# Designing an antibody against a very short patch repair endonuclease

How does an antibody grip a surface where acidic, basic and greasy side chains lie side by side? Burying a charge costs it its water, so each needs a partner, while nonpolar patches need a close fit. The target here is very short patch repair endonuclease from an Opitutae bacterium. All structures and outcomes below are computed predictions, and none comes from an experiment.

Target sequence: MSPKARSRHMAKIRSRDTKPELAVRRALRLLGFKFRSGNTTVARLPGRPDFVLSDRATVLFVHGCFWHRHMNCAANRTPKTNIAFWRKKFAGNIARDRKATRELRRLGWRVLTLWECQTGSQNHLLQLLDRKLAAT

Starting antibody Fv: VH: EVKLVESGGGLVQPGGSLKLSCAASGITISGAAMSWVRQTPEKRLEWVAYIRADGAASYYPDTVKGRFTISRDNAKNSLYLQMSSLRSEDTAMYYCARERVSRYGSATMDVWGAGTTVTVSS VL: DIQMTQSPSSLSASLGGKVTITCKASQDIDNDLAWYQHKPGKGPRLLIQYTSTLEPDIPSRFTGSGSGRDYSFSISNLEPEDIAIYYCLQDNYLQTFGGGTQLEIK

The two are predicted to dock like this:
């Protein structure tokens, strides 16, 4: 992606987009799922999940594709400068994500990860969440 | 014995309609989401409809949206697919399936029927 | 949508042998991958969910592995009842199937 195209893409996101967490919150409400979110509610769980659905023993993470290295996603491009710095930072993020997931599962939680690129269409997000949370 | 049995398939002209049924026995479907999946003559599997356990929400791919309607009658332990404006591309073996979500968060279809054939031809 | 590229489209192997089928996703699917067996006159049968977890009553000669975009399914000690079409299914985003693999036993 050219620098000009990247700049236009980022400006479009900032001017029109709801944060991925807000899109997921809206979808959970529309589907009628009971959940908790926010710093104080979920802060004591490993990895600080974005949403906790206690009645389903399920936690949700909403990950930014760049920072959490969503493989082959258009938003997941490796920076061309400071390669060693970025390589270390990304490896750290991936390791923390995996550790939190393992600990949450050991504690009996079902762990779902949603990527920001998966939150852009409300209809698709509703279908995705409904299907993954459909135990009831 | 756990069983899903589809019926209602047949030969129909383009533009026609059919209603498929799926009767469940040995399992109760009221607590589970259900889907219809079709196998084309080229042996590709395609999801075509999904309905929540309580029937309050249903979803379709663009290829069938507006033409197919999934419904359920939990009291009769039955699932339905109303198909209209049928096209030759809808020719397939149609399966009903029970959805299941694992402790890992994967949604899969763990119980399937044997299918019913729909042929759309002049 | 996530495309699933399944290889090979067909294969032939001897009784008692081993075969491996692969699925490659167009993007990371976070191990949300299942394997199905489909025989004529029957519905598809779920064999493996979440990459490597066998369903109840599925023999351990069926195995799955992989991560990210790249997944493998193997059958060892091939038996005549293994003649079928095998499919992968991703469930990370808006369920899609692989194109299928026809297994023959010579």
């Amino acid at each position: 992606m050219s620098p000009k195209a990247r700049s236009r893409h980022m400006a479009k996101i900032r001017s029109r987009d709801t944060k991925p967490e807000l899109a997921v919150r809206r979808a959970l409400r529309l589907l009628g799922f009971k959940f908790r979110s926010g710093n104080t509610t979920v802060a004591r769980l490993p990895g600080r999940p974005d949403f906790v659905l206690s009645d389903r023993a399920t936690v949700l993470f909403v990950h930014g594709c760049f920072w959490h290295r969503h493989m082959n996603c258009a938003a997941n491009r490796t920076p061309k400068t400071n390669i060693a710095f970025w390589r270390k930072k990304f490896a750290g993020n991936i390791a923390r994500d995996r550790k939190a997931t393992r600990e949450l599962r050991r504690l009996g939680w079902r762990v779902l990860t949603l990527w920001e690129c998966q939150t852009g269409s409300q209809n698709h997000l509703l279908q995705l969440l409904d299907r993954k949370l459909a135990a009831t | 014995e756990v069983k899903l049995v589809e019926s209602g398939g047949g030969l129909v002209q383009p533009g026609g309609s059919l209603k498929l049924s799926c009767a469940a026995s040995g399992i109760t479907i009221s607590g589970a989401a259900m889907s219809w999946v079709r196998q084309t003559p080229e042996k590709r599997l395609e999801w075509v409809a999904y309905i929540r356990a309580d029937g309050a929400a249903s979803y379709y791919p663009d290829t069938v949206k507006g033409r197919f309607t999934i419904s359920r009658d939990n009291a009769k332990n039955s699932l339905y697919l109303q198909m209209s404006s049928l096209r030759s591309e809808d020719t397939a073996m149609y399966y009903c399936a029970r959805e299941r979500v694992s402790r890992y968060g994967s949604a899969t279809m763990d119980v399937w029927g044997a299918g019913t054939t729909v042929t759309v031809s002049s | 949508d996530i495309q699933m590229t399944q290889s090979p489209s067909s294969l032939s192997a001897s009784l008692g042998g081993k075969v491996t089928i692969t699925c490659k996703a167009s993007q990371d699917i976070d191990n949300d991958l299942a394997w199905y067996q489909h025989k004529p006159g029957k519905g598809p049968r779920l064999l493996i969910q979440y990459t490597s977890t066998l369903e109840p009553d599925i023999p351990s000669r069926f195995t799955g592995s992989g991560s990210g975009r790249d997944y493998s399914f193997s059958i060892s000690n091939l038996e005549p009842e293994d003649i079928a079409i095998y499919y992968c299914l991703q469930d990370n985003y808006l369920q899609t199937f692989g194109g299928g693999t026809q297994l023959e036993i010579k």

Binder residues are marked HC (heavy chain) or LC (light chain), and unmarked residues belong to the target. Numbering is sequential along each chain. Each step mutates the running best, initially the starting design.

## CDR-H2 and the helix it faces

HC Arg52 forms a salt bridge with Asp130 and hydrogen-bonds to the Leu31 backbone, while LC Asn92 hydrogen-bonds to Gln118. Is HC p.Arg52Glu with LC p.Asn92Ser bad news for predicted binding? Yes, it suffers badly, and no reliable pose emerges. Glutamate probably repels Asp130, though either mutation could be responsible.

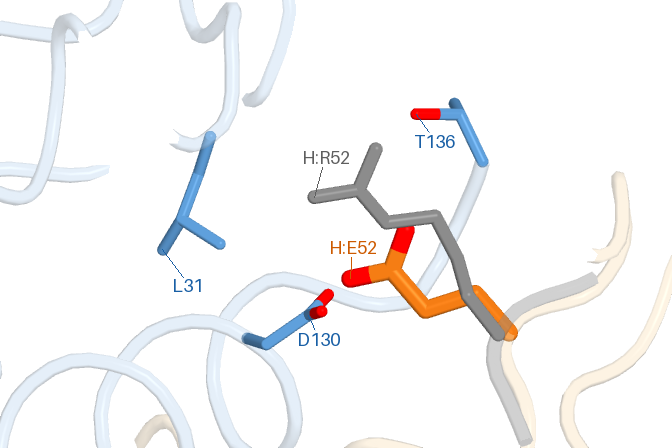
HC p.Arg52Glu overlaid on the earlier pose near Leu31 and Asp130, with the old side chain gray, the new one orange and target residues blue. Here and below, any dashes link polar atoms that lie close in one sampled model; the text counts only contacts that most of the models share.

HC Tyr50 rests against Arg131. Is predicted binding better after HC p.Tyr50His, or not? It is far worse, with no dependable placement. The smaller, more polar ring may cover the arginine poorly.

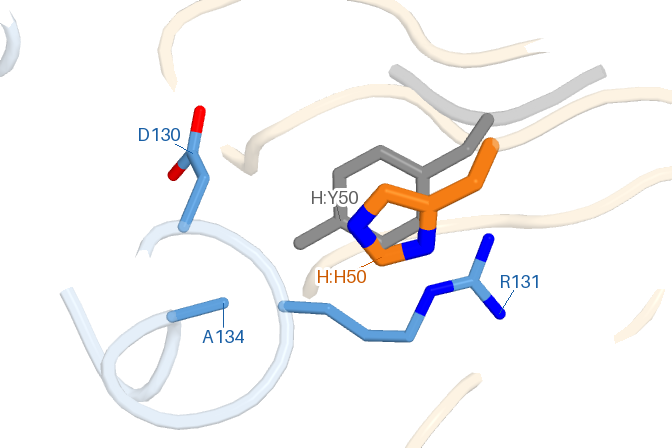
HC p.Tyr50His overlaid on the earlier pose beside Asp130, Arg131 and Ala134.

HC Ala53 makes no lasting target contact. Should HC p.Ala53Ser count as a downgrade from the running best? No, it is predicted to be a lateral move and is not kept. Serine finds no partner either, and HC Arg52 loses its bond to Leu31 at little apparent cost.

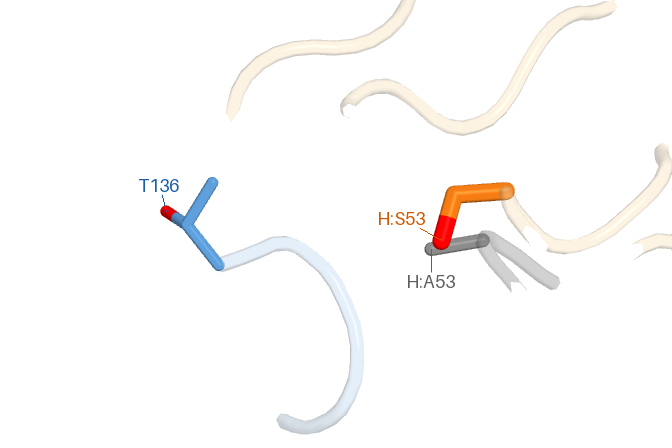
HC p.Ala53Ser near Thr136.

Returning to the ring against Arg131, does HC p.Tyr50Trp spell trouble? No, the prediction is neutral, so tyrosine stays. Tryptophan touches Asp130, Arg131 and Ala134, while the bond from HC Arg52 to Leu31 disappears. Alongside histidine's result, this suggests the position needs a broad aromatic face.

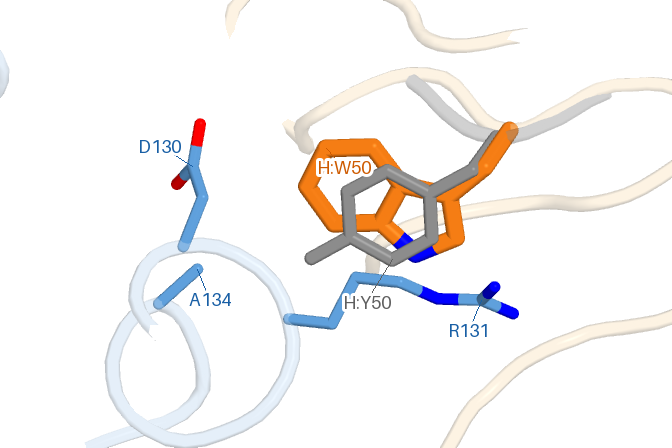
HC p.Tyr50Trp with Asp130, Arg131 and Ala134.

## The light-chain loops and their neighbors

LC Leu94, in CDR-L3, nestles against His124 and Gln127. Does LC p.Leu94Trp improve modelled binding? No, it is much worse, and the pose becomes uncertain. The rigid double ring is probably too bulky against this helix.

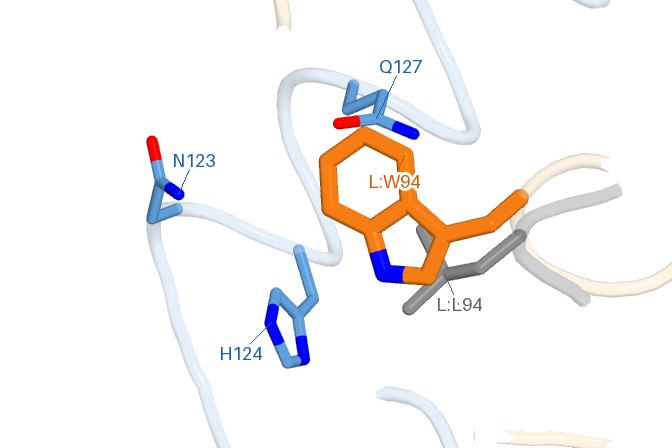
LC p.Leu94Trp overlaid on the earlier pose beside His124 and Gln127.

LC Gln27, in CDR-L1, only grazes the loop from His70 to Asn72. Would LC p.Gln27Tyr be a downgrade? No, predicted binding is essentially level, and glutamine stays. The ring lies against Asn72 and Cys73, and LC Tyr93 gains packing with His124, but these additions seem to count for little.

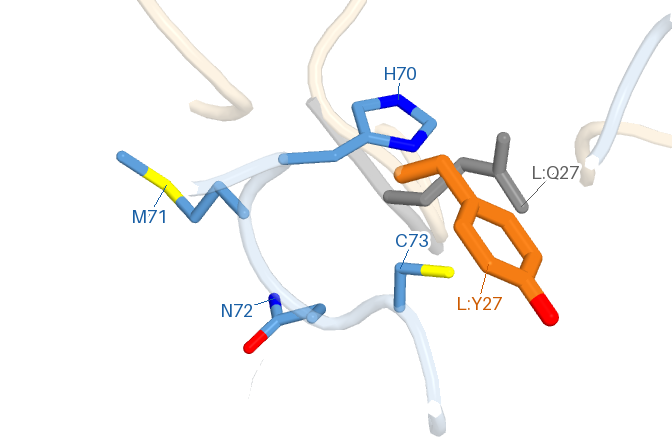
LC p.Gln27Tyr beside the loop from His70 to Cys73.

HC Tyr50 still covers Arg131, and LC Asn92 still bonds to Gln118. Is HC p.Tyr50His with LC p.Asn92Gln bad news? Yes, predicted binding drops sharply, leaving no trustworthy pose. Histidine does this alone, so the step says little about glutamine.

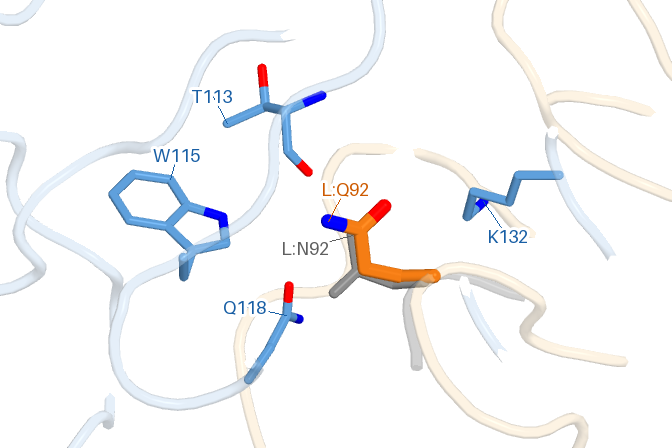
LC p.Asn92Gln overlaid on the earlier pose near Trp115, Gln118 and Lys132.

HC Tyr59 lies along Leu126, Gln127 and Asp130, hydrogen-bonding to the last, and LC Tyr50 hydrogen-bonds to Arg105. Is binding expected to be better after HC p.Tyr59Val with LC p.Tyr50Phe? No, far worse, with no convincing pose. Valine has neither tyrosine's reach nor its hydroxyl, a plausible cause that this pair cannot isolate.

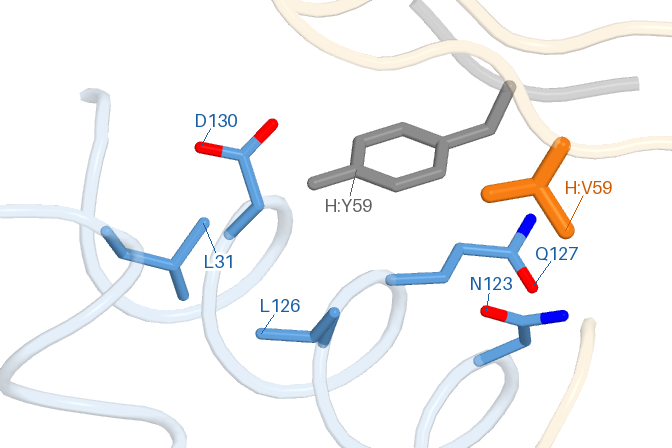
HC p.Tyr59Val near Leu126, Gln127 and Asp130.

LC Tyr93 touches Gln118 and Leu128 and hydrogen-bonds to His124. Is LC p.Tyr93Trp a downgrade when combined with LC p.Tyr50Phe, which removes the hydroxyl bonding to Arg105? No, the pair is predicted to break even and is set aside. Tryptophan packs against all three neighbors, while phenylalanine has no stable contact. The Arg105 bond looks dispensable, which points toward HC p.Tyr59Val as the previous step's problem.

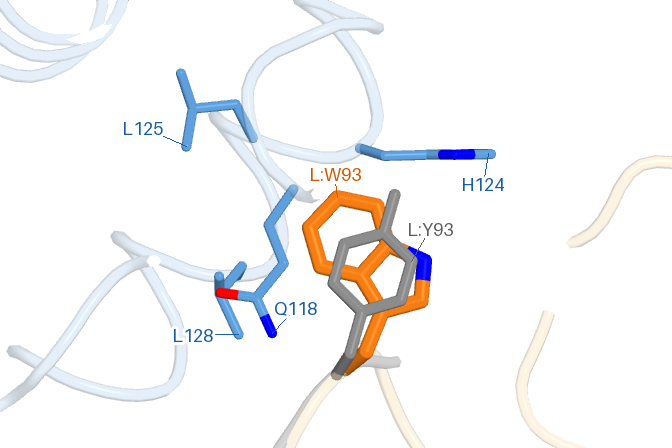
LC p.Tyr93Trp with Gln118, His124 and Leu128.

## Both chains around the central helix

HC Arg52 engages Asp130 and the Leu31 backbone, whereas LC Asp30 merely brushes Thr113. Does HC p.Arg52Lys with LC p.Asp30Leu hurt? No, predicted binding rises, and this becomes the running best. Lysine keeps the salt bridge and packs against Asp130, though the Leu31 bond goes. Leucine settles onto Thr113 and Trp115, and LC Gln27 now packs against and hydrogen-bonds to His70. A nonpolar side chain plausibly suits that strand surface better than a carboxylate, but the mutations share the credit.

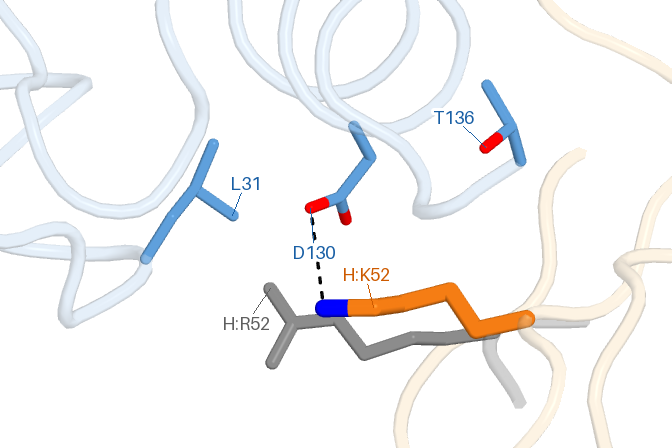
HC p.Arg52Lys near Leu31 and Asp130.

HC Val101, in CDR-H3, touches Thr136 in this model, and LC Tyr50 bonds to Arg105. Is predicted binding better after HC p.Val101Ile with LC p.Tyr50Val? No, it is much worse. The binder shifts, isoleucine meets the target's Leu30, and LC Val50 has no steady partner. Light-chain packing against Met71, Asn72 and Trp115 is lost. Either added bulk or the missing ring could trigger the shift.

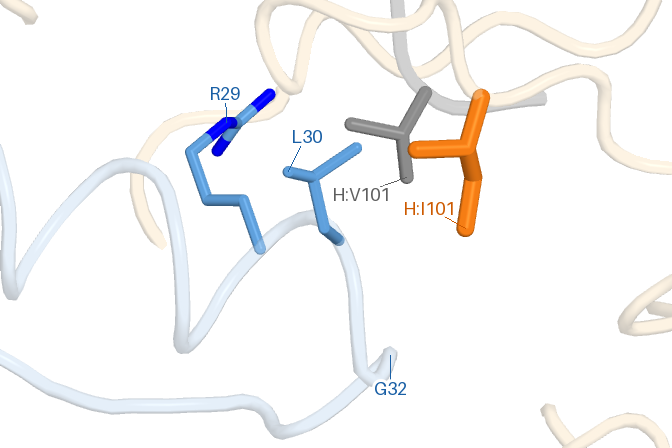
HC p.Val101Ile near the target's Arg29, Leu30 and Gly32, with the old binder overlaid on the new pose.

HC Ala57, in CDR-H2, scarcely reaches Asp130. Should HC p.Ala57Arg be considered a downgrade? No, it is a predicted upgrade and is carried forward. Arginine packs against Leu31 and forms another salt bridge to Asp130. Its length and positive tip likely suit an acid with a greasy neighbor.

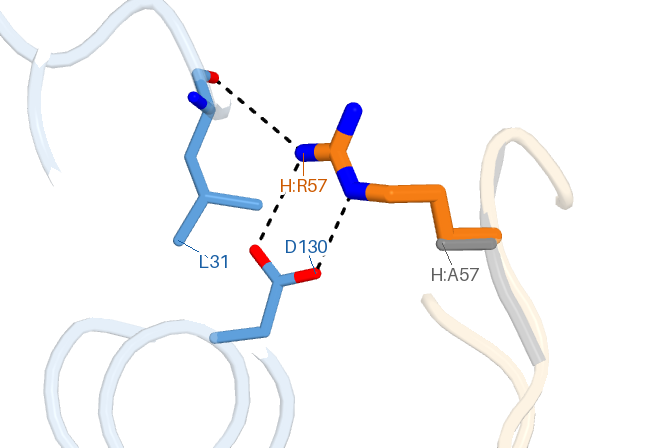
HC p.Ala57Arg with Leu31 and Asp130.

LC Tyr93 contacts Gln118, His124 and Leu128, and LC Leu94 contacts His124 and Gln127. Is LC p.Tyr93Val with LC p.Leu94Phe bad news for modelled binding? Yes, very bad, and no clear pose remains. Removing one ring may leave a gap, while adding the other may crowd the helix; their effects cannot be separated.

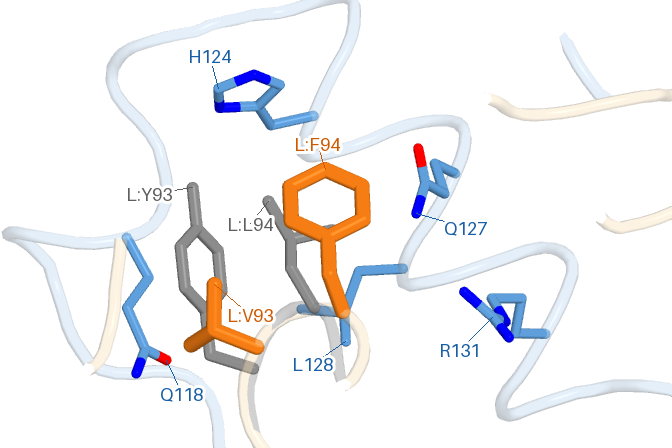
LC p.Tyr93Val and LC p.Leu94Phe overlaid on the earlier pose near Gln118, His124, Gln127 and Leu128.

HC Arg57 now spans Leu31 and Asp130. Does HC p.Arg57Tyr improve the prediction? No, it is far worse and yields no reliable pose. Tyrosine cannot form the salt bridge, but neither can the tolerated alanine, so the stiff ring probably also fits badly.

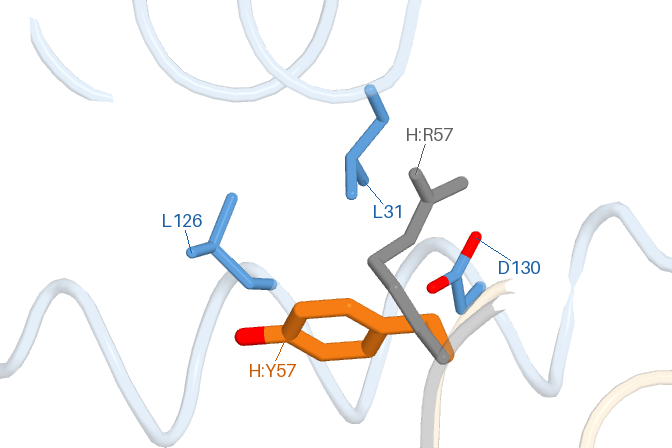
HC p.Arg57Tyr overlaid on the earlier pose near Leu31, Leu126 and Asp130.

## CDR-H3 and the surroundings of Lys132

HC Ser102 just skims Arg110, while LC Tyr50 bonds to Arg105. Is HC p.Ser102Arg with LC p.Tyr50Gln a downgrade? Yes, predicted binding declines. The new arginine still only skims Arg110, and glutamine makes no lasting contact. HC Arg103 gains a hydrogen bond to the Gly108 backbone, but HC Gly105 loses its backbone bond to Lys132. That exchange may be unfavorable, though neither mutation can be singled out.

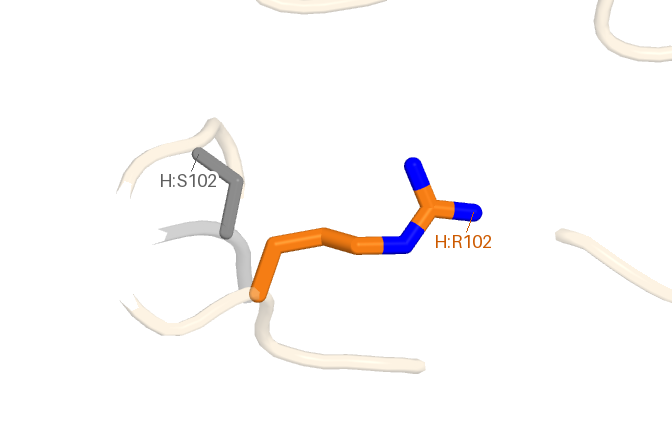
HC p.Ser102Arg, with no target residue close enough to draw.

In the current model, HC Val101 leans on Lys132. Is HC p.Val101Tyr bad news? Yes, predicted binding suffers greatly. Tyrosine packs against Arg131 and Ala134 and hydrogen-bonds to the Arg131 backbone. However, contacts vanish between HC Gly105 and Lys132, LC Leu30 and Trp115, and LC Asn92 and Gln118. Extra bulk here seems to unseat both chains, consistent with the isoleucine variant.

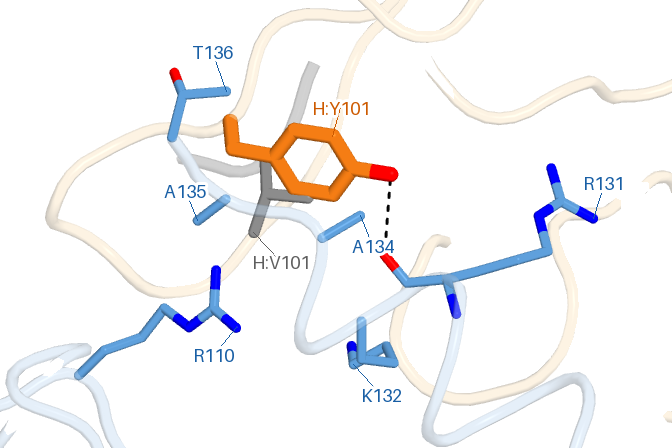
HC p.Val101Tyr near Arg131, Lys132 and Ala134.

HC Gly105 bonds to Lys132 through its backbone, and LC Asp32 forms a salt bridge with the same lysine. Is predicted binding better after HC p.Gly105Met with LC p.Asp32Ser, or not? Better, yes, and both are kept. Methionine preserves the backbone bond and packs against Thr58, Arg110, Leu112 and Lys132, while serine hardly reaches the lysine. New nonpolar contact plausibly outweighs the lost salt bridge, especially as LC Asp91 still pairs with Lys132, but neither mutation is tested alone.

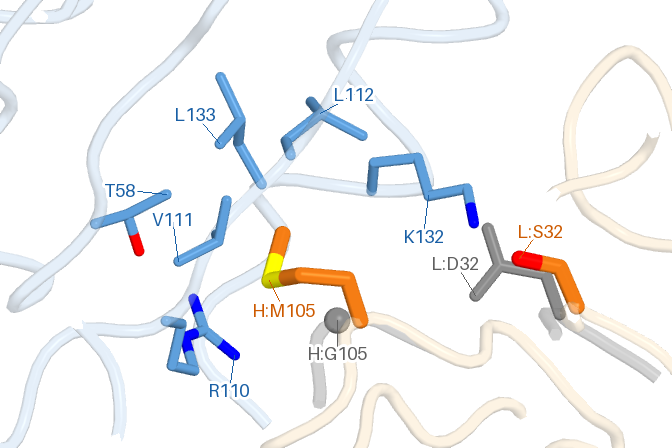
HC p.Gly105Met and LC p.Asp32Ser with Thr58, Arg110, Leu112 and Lys132.

## What the target asks of a binder

The best design overall combines HC p.Arg52Lys, p.Ala57Arg and p.Gly105Met with LC p.Asp30Leu and p.Asp32Ser. It is predicted to bind far better than the start, with moderate confidence in the modelled interface.

Final sequences: VH: EVKLVESGGGLVQPGGSLKLSCAASGITISGAAMSWVRQTPEKRLEWVAYIKADGARSYYPDTVKGRFTISRDNAKNSLYLQMSSLRSEDTAMYYCARERVSRYMSATMDVWGAGTTVTVSS VL: DIQMTQSPSSLSASLGGKVTITCKASQDILNSLAWYQHKPGKGPRLLIQYTSTLEPDIPSRFTGSGSGRDYSFSISNLEPEDIAIYYCLQDNYLQTFGGGTQLEIK

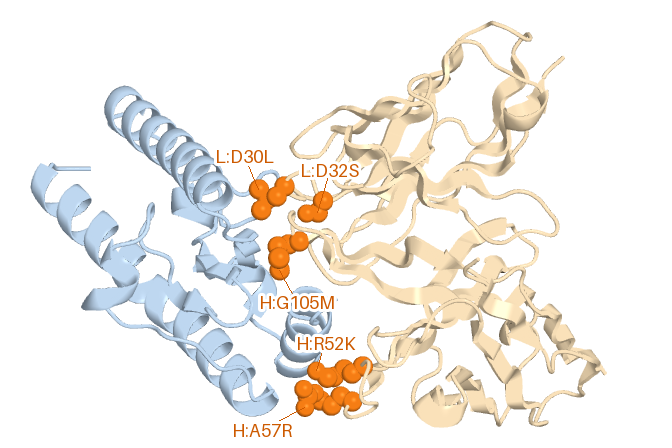
The whole final complex, with the target pale blue, the binder pale orange and side chains that differ from the start as orange spheres.

The predictions favor matching the charges along the target's helix. Asp130 takes positive side chains at HC 52 and 57, plus a hydrogen bond from HC Tyr59. Arg131 takes HC Glu99, LC Gln95 and a broad aromatic at HC 50. Lys132 takes LC Asp91 and the backbone at HC 105.

Around those charges, the predictions favor an aromatic at LC 93, leucine at LC 94 and compact valine at HC 101. They also favor nonpolar cover for the strands, with LC Leu30 on Trp115 and HC Met105 on Leu112, although each arrives with a second mutation.

They disfavor histidine at HC 50, tyrosine at HC 57 or 101, and tryptophan at LC 94. On the weaker evidence of paired mutations, they also discourage an acid at HC 52 and removing the rings at HC 59 or LC 93.